# Fitting a nanobody to a bacterial response regulatory domain

How can a binder cover exposed hydrophobic side chains when charged and polar groups sit right beside them? This was the problem posed by a largely helical site on a bacterial response regulatory domain-containing protein. All structures and binding effects described here were computed, and none was measured.

Target sequence: MLVEDDRSIRRYLEVILQRAGYSVITAADGLEAMKAALASRIDAVVTDAIMPHLNGYELCRFLRHHPKFASLPVVLLSGLEHAQAASATDRADIYLSKPVRPDELTNCLARLLLKAA

Starting nanobody: EVQLQASGGGLVQAGGSLRLSCAASGRISSDALSAWFRQAPGKEREFVTAILLYNGVASYTDSVKGRFTISRDNAKNTVYLEMNSLKPEDTAVYYCATILLVPDDSNGKLVAKDYWGQGTQVTVSS

Backbone model:
């Protein structure tokens, strides 16, 4: 699942992931993302850190504390990986700095999904 | 059909406290997500707080952290918002919402739906 509030950035990242062979579900904020995660099977989350409503750090925290999603691979697109995590259990699996390089994103997802399998 | 009833709003002096309630007409699954939003005159509706009904884990917007506390009583199908140290900037209509999984009539698969309560007015005077 791809979570990004900017429509142009969301489309850019969506195309990168689709070209890498992923099926992509999009969400514009963290509440929409939680709604989609509850309704659909999600294998990994790529989220922007700064979003309206439930931000990417708080989304990750909710996923980690939900019994269905506690081990879900999460990539957070942020420049400040440690500033928002309240505890070790609230951390994303990977933090990528913006601007996000296509190969950097796809390589980290491939690694995370291989280890989760 | 789930119906949400928000209550507990009113007029309070700055620094005062209020407790809002959001009661559901039917049983809400423990895997649901409940939230409070607010809308000040002439502004867009903004997120205030959310809670996982499963374990009570909560998230807050920065402007209310340390002042507001969300909680739930699953036995009563009720979510609460305890508001302390209220400021004039907190003046708004407060809405509760709940995201539930319900069966889709077309295929029997569960889909997420959001349900909204009527607003309750909170006014904080200086």
């Amino acid at each position: 699942m791809l979570v990004e509030d900017d429509r142009s950035i969301r489309r850019y990242l969506e195309v990168i992931l689709q070209r890498a062979g992923y099926s992509v579900i999009t969400a514009a904020d963290g509440l929409e993302a939680m709604k989609a995660a509850l309704a659909s099977r999600i294998d990994a989350v790529v989220t922007d850190a700064i979003m309206p409503h439930l931000n990417g750090y708080e989304l990750c925290r909710f996923l980690r504390h939900h019994p269905k999603f506690a081990s879900l691979p999460v990539v957070l697109l942020s420049g400040l990986e440690h500033a928002q995590a309240a505890s070790a259990t609230d951390r994303a699996d990977i933090y990528l700095s913006k601007p996000v390089r296509p190969d950097e994103l796809t390589n980290c997802l491939a690694r995370l999904l291989l280890k989760a399998a | 059909e789930v119906q949400l009833q928000a209550s507990g709003g009113g007029l309070v002096q700055a620094g005062g406290s209020l407790r809002l309630s959001c009661a559901a007409s039917g049983r809400i699954s423990s895997d649901a997500l409940s939230a409070w939003f607010r809308q000040a005159p002439g502004k867009e509706r903004e997120f205030v707080t959310a809670i996982l009904l499963y374990n009570g884990v909560a998230s807050y917007t920065d402007s209310v952290k340390g002042r507001f506390t969300i909680s739930r009583d699953n036995a009563k199908n009720t979510v609460y918002l305890e508001m302390n140290s209220l400021k004039p900037e907190d003046t708004a209509v407060y809405y509760c919402a709940t995201i539930l999984l319900v069966p889709d009539d077309s295929n029997g698969k569960l889909v997420a739906k959001d349900y909204w309560g009527q607003g309750t007015q909170v006014t904080v005077s200086s």

The target offered nonpolar L31, M34, L38 and F62 alongside K35, E58, R61 and H65. The nanobody met them with framework residues and its three binding loops, CDR1 to CDR3. Each mutant was made from the current lead, initially the starting nanobody, and compared with it.

## V57N

V57N in CDR2 ranked far worse. Valine had rested against target F62 and H65, and the mutant could not be placed reliably. A strongly polar amide was probably a poor partner for those rings.

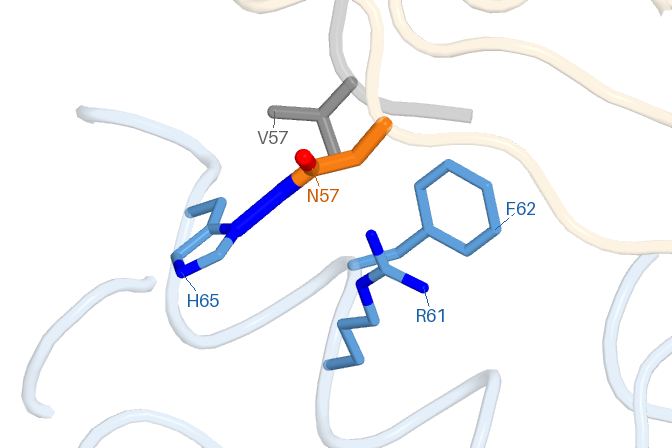
V57N beside target R61, F62 and H65, with the old side chain gray, the new one orange and target residues blue. Dashes in these pictures mark polar contacts in a single prediction; the text follows the consensus of the predictions, so the two can differ.

## L33I/L110I/A112F

L33I/L110I/A112F was predicted to be harmful. In CDR1, L33 had touched target L31, M34 and F62; in CDR3, L110 had grazed target A39, and A112 had met target K35. No dependable complex emerged, and the edits' effects could not be separated.

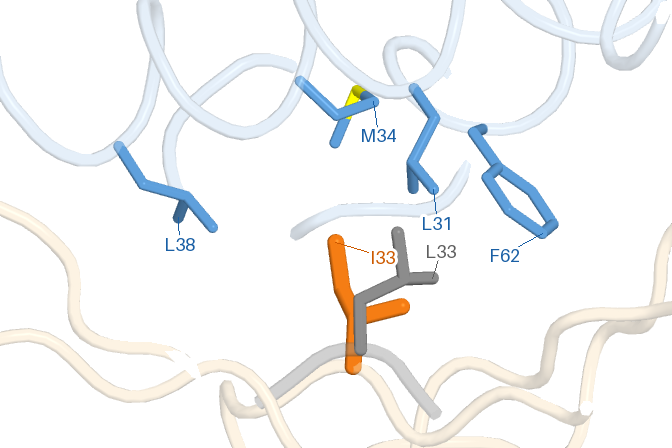
L33I with target L31, M34, L38 and F62.

## A58W

The CDR2 mutant A58W ranked worse. Alanine had hydrogen-bonded to target R61 through its backbone, an interaction that needs no large side chain. Tryptophan may have crowded it, although the new binding geometry was uncertain.

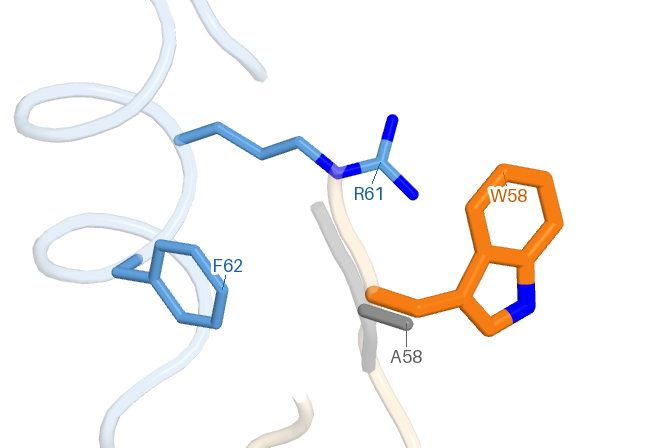
A58W with target R61 and F62.

## A112F

On its own, A112F ranked far worse. The small alanine had fitted against target K35, whereas the mutant had no reliable placement, suggesting too little room for a ring. Why the triple mutant containing it had suffered less was unclear.

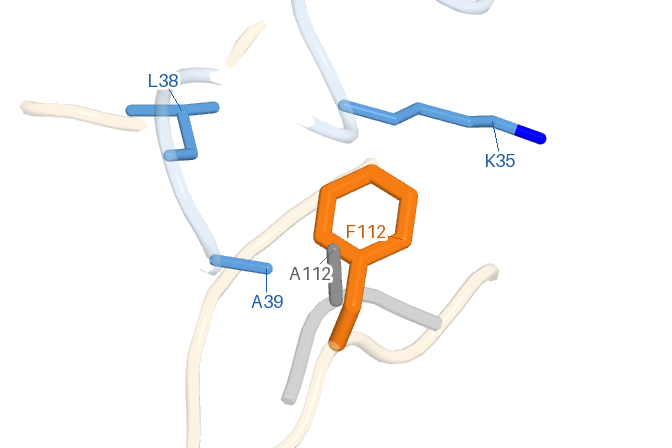
A112F near target K35, L38 and A39.

## L33I/L52E/Y54S

L33I/L52E/Y54S was predicted to be very harmful. Besides altering CDR1, it put a charge where binder L52 had met target F62 and H65, and removed the binder's Y54 ring from target P67. Lost nonpolar packing was a plausible cause, but there was no trustworthy complex to inspect and no edit could be singled out.

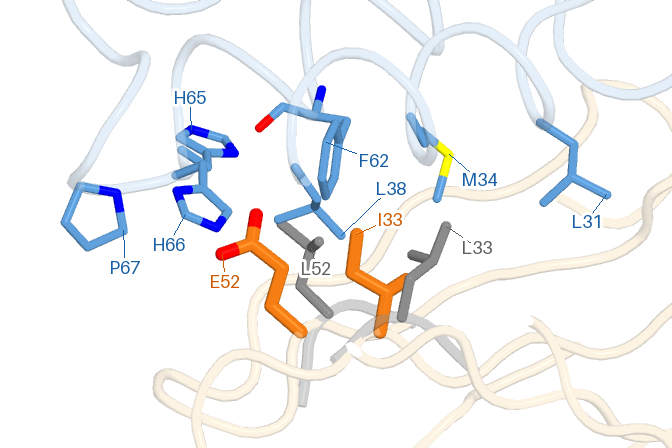
L33I and L52E among target L31, M34, L38, F62, H65, H66 and P67.

## L33F

L33F ranked better and became the current lead. Phenylalanine kept leucine's contacts with target L31 and M34, gave up F62, and reached K35 and L38. The broader side chain seemed to cover this helix more fully.

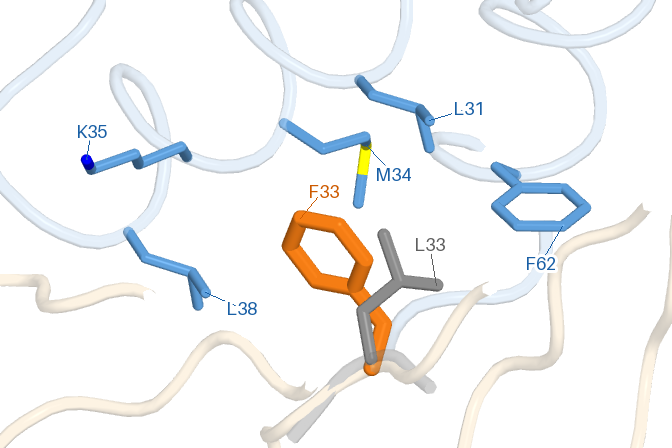
L33F with target L31, M34, K35, L38 and F62.

## L110Y

L110Y was predicted to be harmless, but brought no gain and was not kept. Leucine had no persistent target contact in the current lead, and tyrosine only brushed target A39, consistent with a peripheral position.

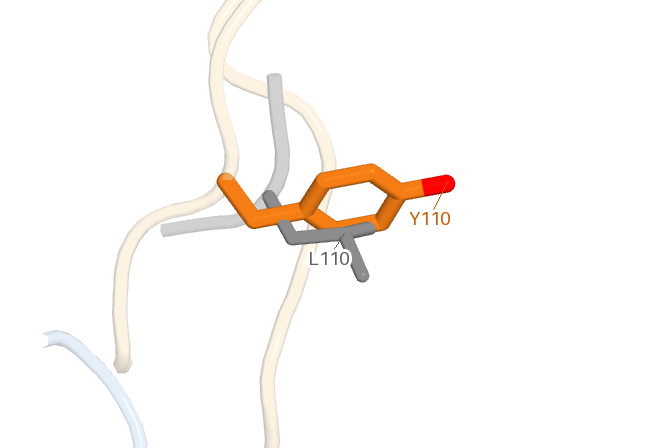
L110Y, with no target residue close enough to be drawn.

## A112G

A112G ranked worse. Alanine had lain against target K35 and A39, which glycine scarcely reached, and binder F33 also lost contact with target K35. The methyl group apparently filled a useful space, and glycine may also have loosened the loop.

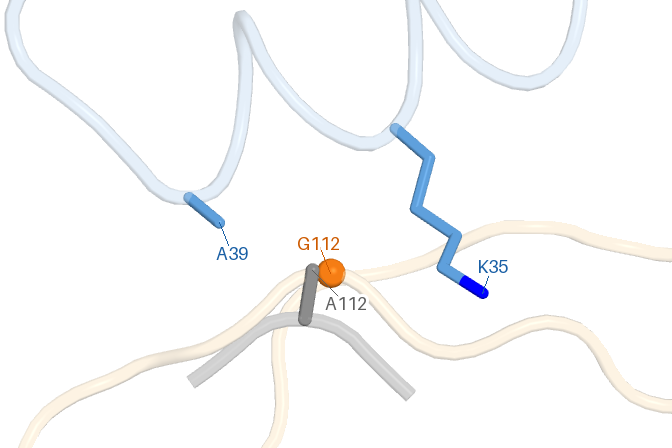
A112G beside target K35 and A39.

## L52E

The single edit L52E ranked far worse. Leucine had nestled against target F62, H65 and H66, while the glutamate mutant found no convincing placement. Burying a carboxylate there probably cost more in lost hydration than the histidines could repay.

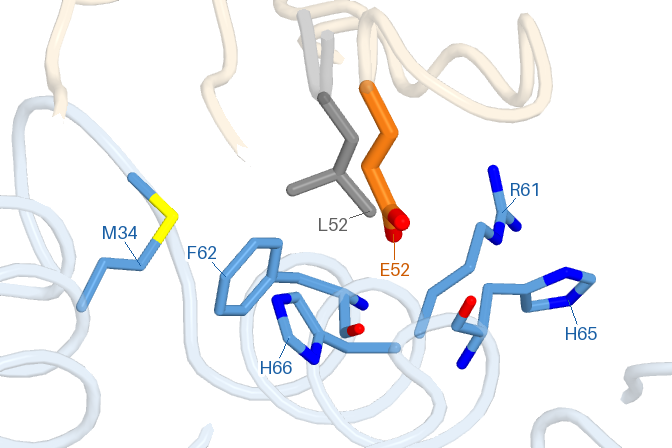
L52E with target M34, R61, F62, H65 and H66.

## A112Y

A112Y was predicted to be harmful. Tyrosine still touched target K35 but lost A39, and binder F33 again parted from target K35. With glycine and both aromatics faring poorly, this position appeared to need a small side chain.

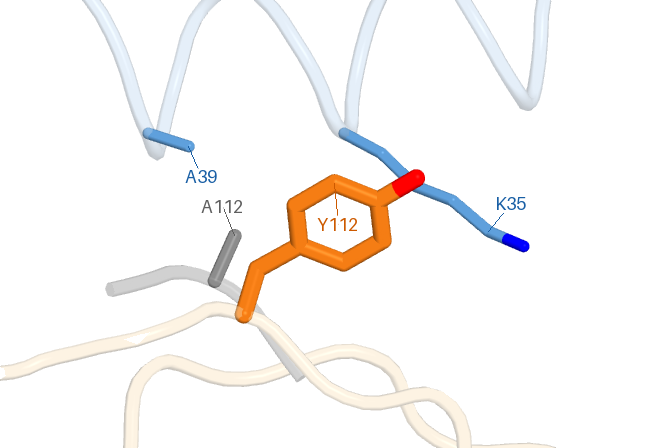
A112Y beside target K35 and A39.

## S59D

In CDR2, S59D ranked far worse. Serine had hydrogen-bonded to target E58 and touched both E58 and F62. The mutant's geometry was uncertain, but replacing a hydrogen-bond donor with a negative charge beside glutamate would be expected to cause repulsion.

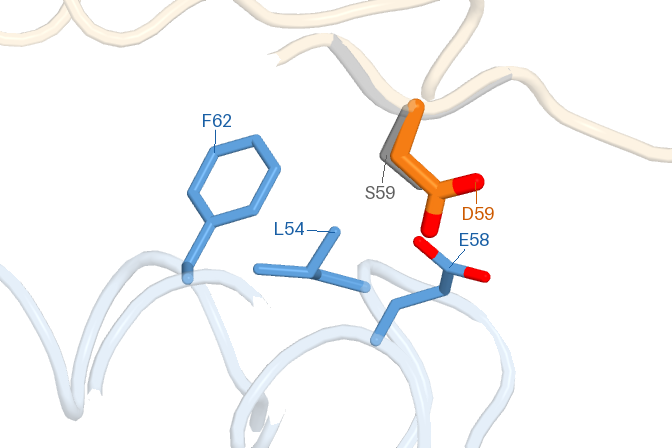
S59D laid onto the earlier design's pose, with target L54, E58 and F62.

## V57T

V57T was predicted to be helpful and joined L33F in the current lead. Threonine preserved valine's packing against target F62 and H65 and added a hydrogen bond to H65. Unlike asparagine, it supplies polarity within valine's branched shape, which may explain their different outcomes.

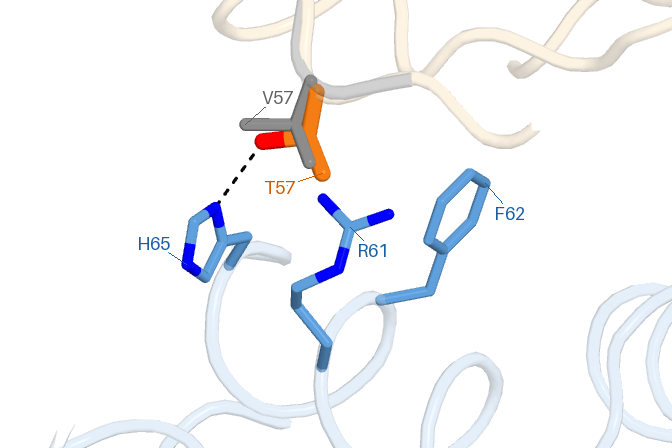
V57T with target R61, F62 and H65.

## I99N

The CDR3 edit I99N ranked far worse. Both side chains touched target K35, so the contacts alone did not explain the drop. Lysine carries a long hydrocarbon stem beneath its charge, and isoleucine may have covered that stem better than an amide could.

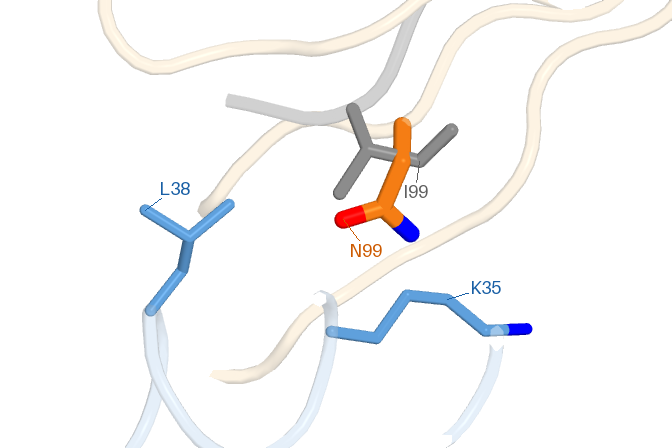
I99N near target K35 and L38.

## F33I

F33I ranked about the same, and phenylalanine stayed. Of the ring's contacts with target L31, M34, K35 and L38, isoleucine retained only M34. That loss left the unchanged ranking unexplained, and cautioned against treating the ring's wider reach as essential.

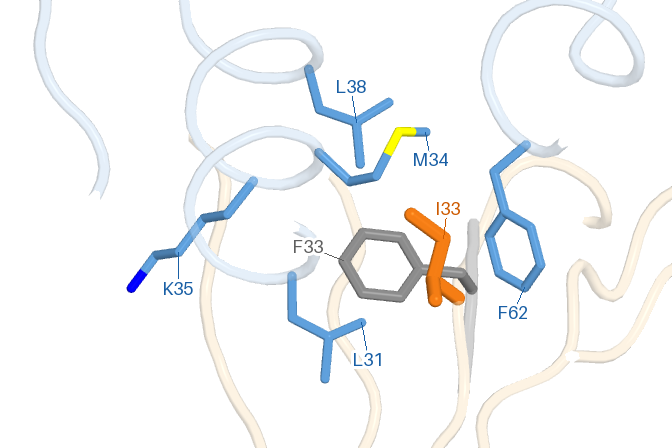
F33I with target L31, M34, K35, L38 and F62.

## Y54I/I99Y/L110Y

Y54I/I99Y/L110Y ranked better, and all three edits were carried forward. Like their predecessors, binder I54 met target P67 and binder Y99 met target K35, while position 110 lost its faint touch on target A39. These contacts revealed no clear cause, so the gain belonged to the combination.

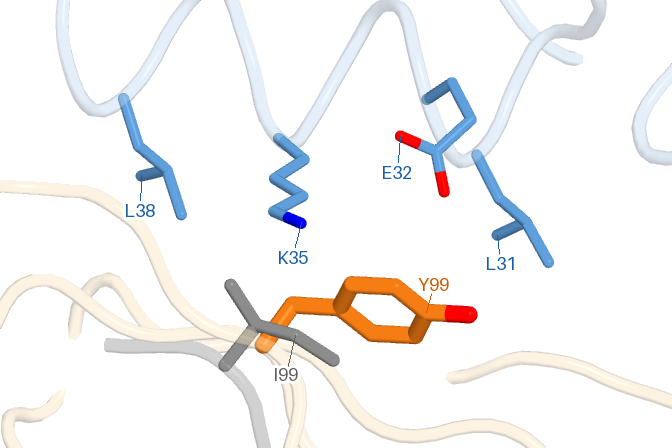
I99Y with target L31, E32, K35 and L38.

## T57V

The reversal T57V was predicted to be harmless, though without a gain threonine was retained. Valine still lay against target F62 and H65 but could not hydrogen-bond to H65. In this background, shape seemed to matter more than that bond.

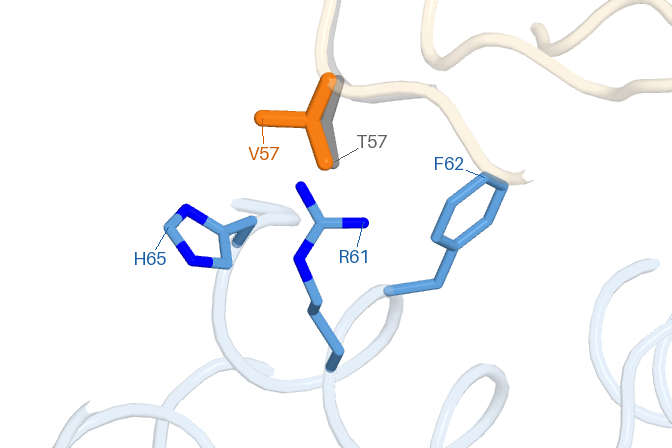
T57V beside target R61, F62 and H65.

## K109P

K109P left the ranking essentially unchanged and was not adopted. Neither lysine nor proline made lasting contact with the target from this CDR3 position, which probably explained the tolerance.

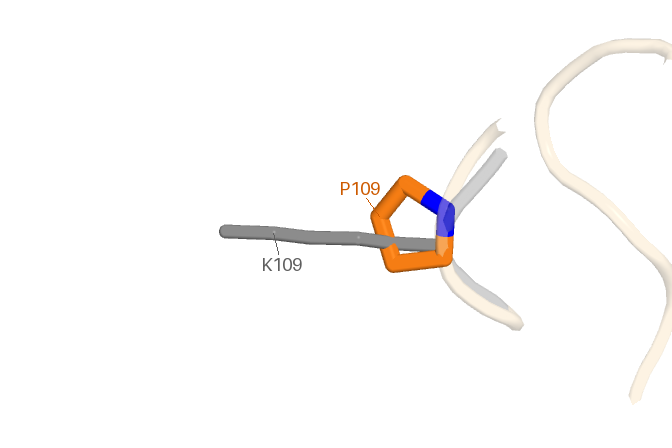
K109P, with no target residue near enough to be shown.

## T57V/Y99I/D104N

T57V/Y99I/D104N ranked worse. Binder position 57 lost its hydrogen bond to target H65, position 99 still met target K35, and position 104 in CDR3 had no stable contact before or after. Binder F33 also lost target L31. Because T57V alone had been harmless, Y99I was a reasonable suspect, but no mutant isolated it.

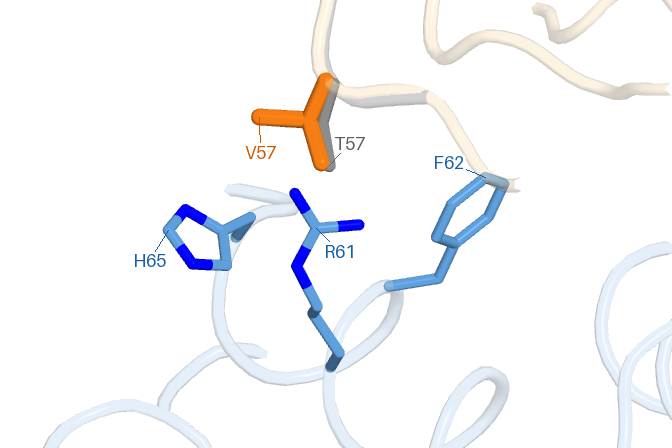
T57V with target R61, F62 and H65.

## The final design

The best design was L33F/Y54I/V57T/I99Y/L110Y. It ranked far better than the starting nanobody, and its interface was predicted with confidence.

Final sequence: EVQLQASGGGLVQAGGSLRLSCAASGRISSDAFSAWFRQAPGKEREFVTAILLINGTASYTDSVKGRFTISRDNAKNTVYLEMNSLKPEDTAVYYCATYLLVPDDSNGKYVAKDYWGQGTQVTVSS

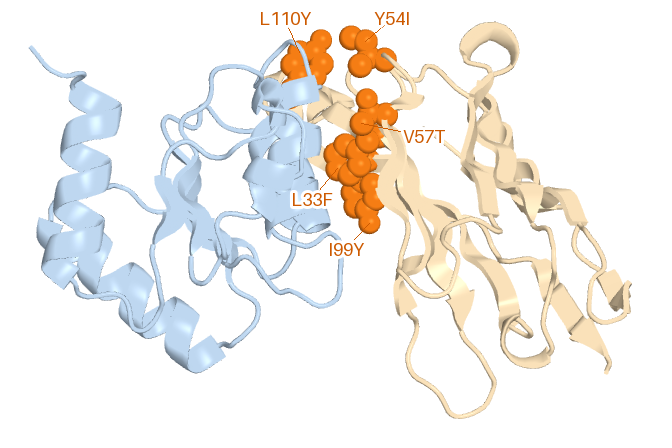
The final complex, with the target pale blue, the binder pale orange and side chains that differ from the start as orange spheres.

## What this target wants from a binder

The predictions favored a hydrophobic core with closely fitted polar contacts. Binder F33 covered target L31, M34, K35 and L38, ranking above leucine, although isoleucine matched it in a later lead. Binder L52 covered target F62, H65 and H66. Position 57 suited a compact branched residue, threonine or valine, and S59 supplied a small hydrogen-bond donor to target E58. Beside target K35, the predictions favored alanine at binder position 112 and substantial nonpolar surface at 99, with tyrosine in the best combination. Binder positions 109 and 110 tolerated the single edits tried.

Other modelled contacts were never tested by edits. Binder F37 and F47 met target L31, binder A50 met target F62, and binder L101 met target L38 and A39. Binder D114 formed a salt bridge with target K35, while binder D31 and N55 hydrogen-bonded to target H66 and H65, respectively.

On the binder, the predictions argued against negative charge at 52 or 59, asparagine at 57 or 99, tryptophan at 58, whose backbone met target R61, and either glycine or an aromatic ring at 112.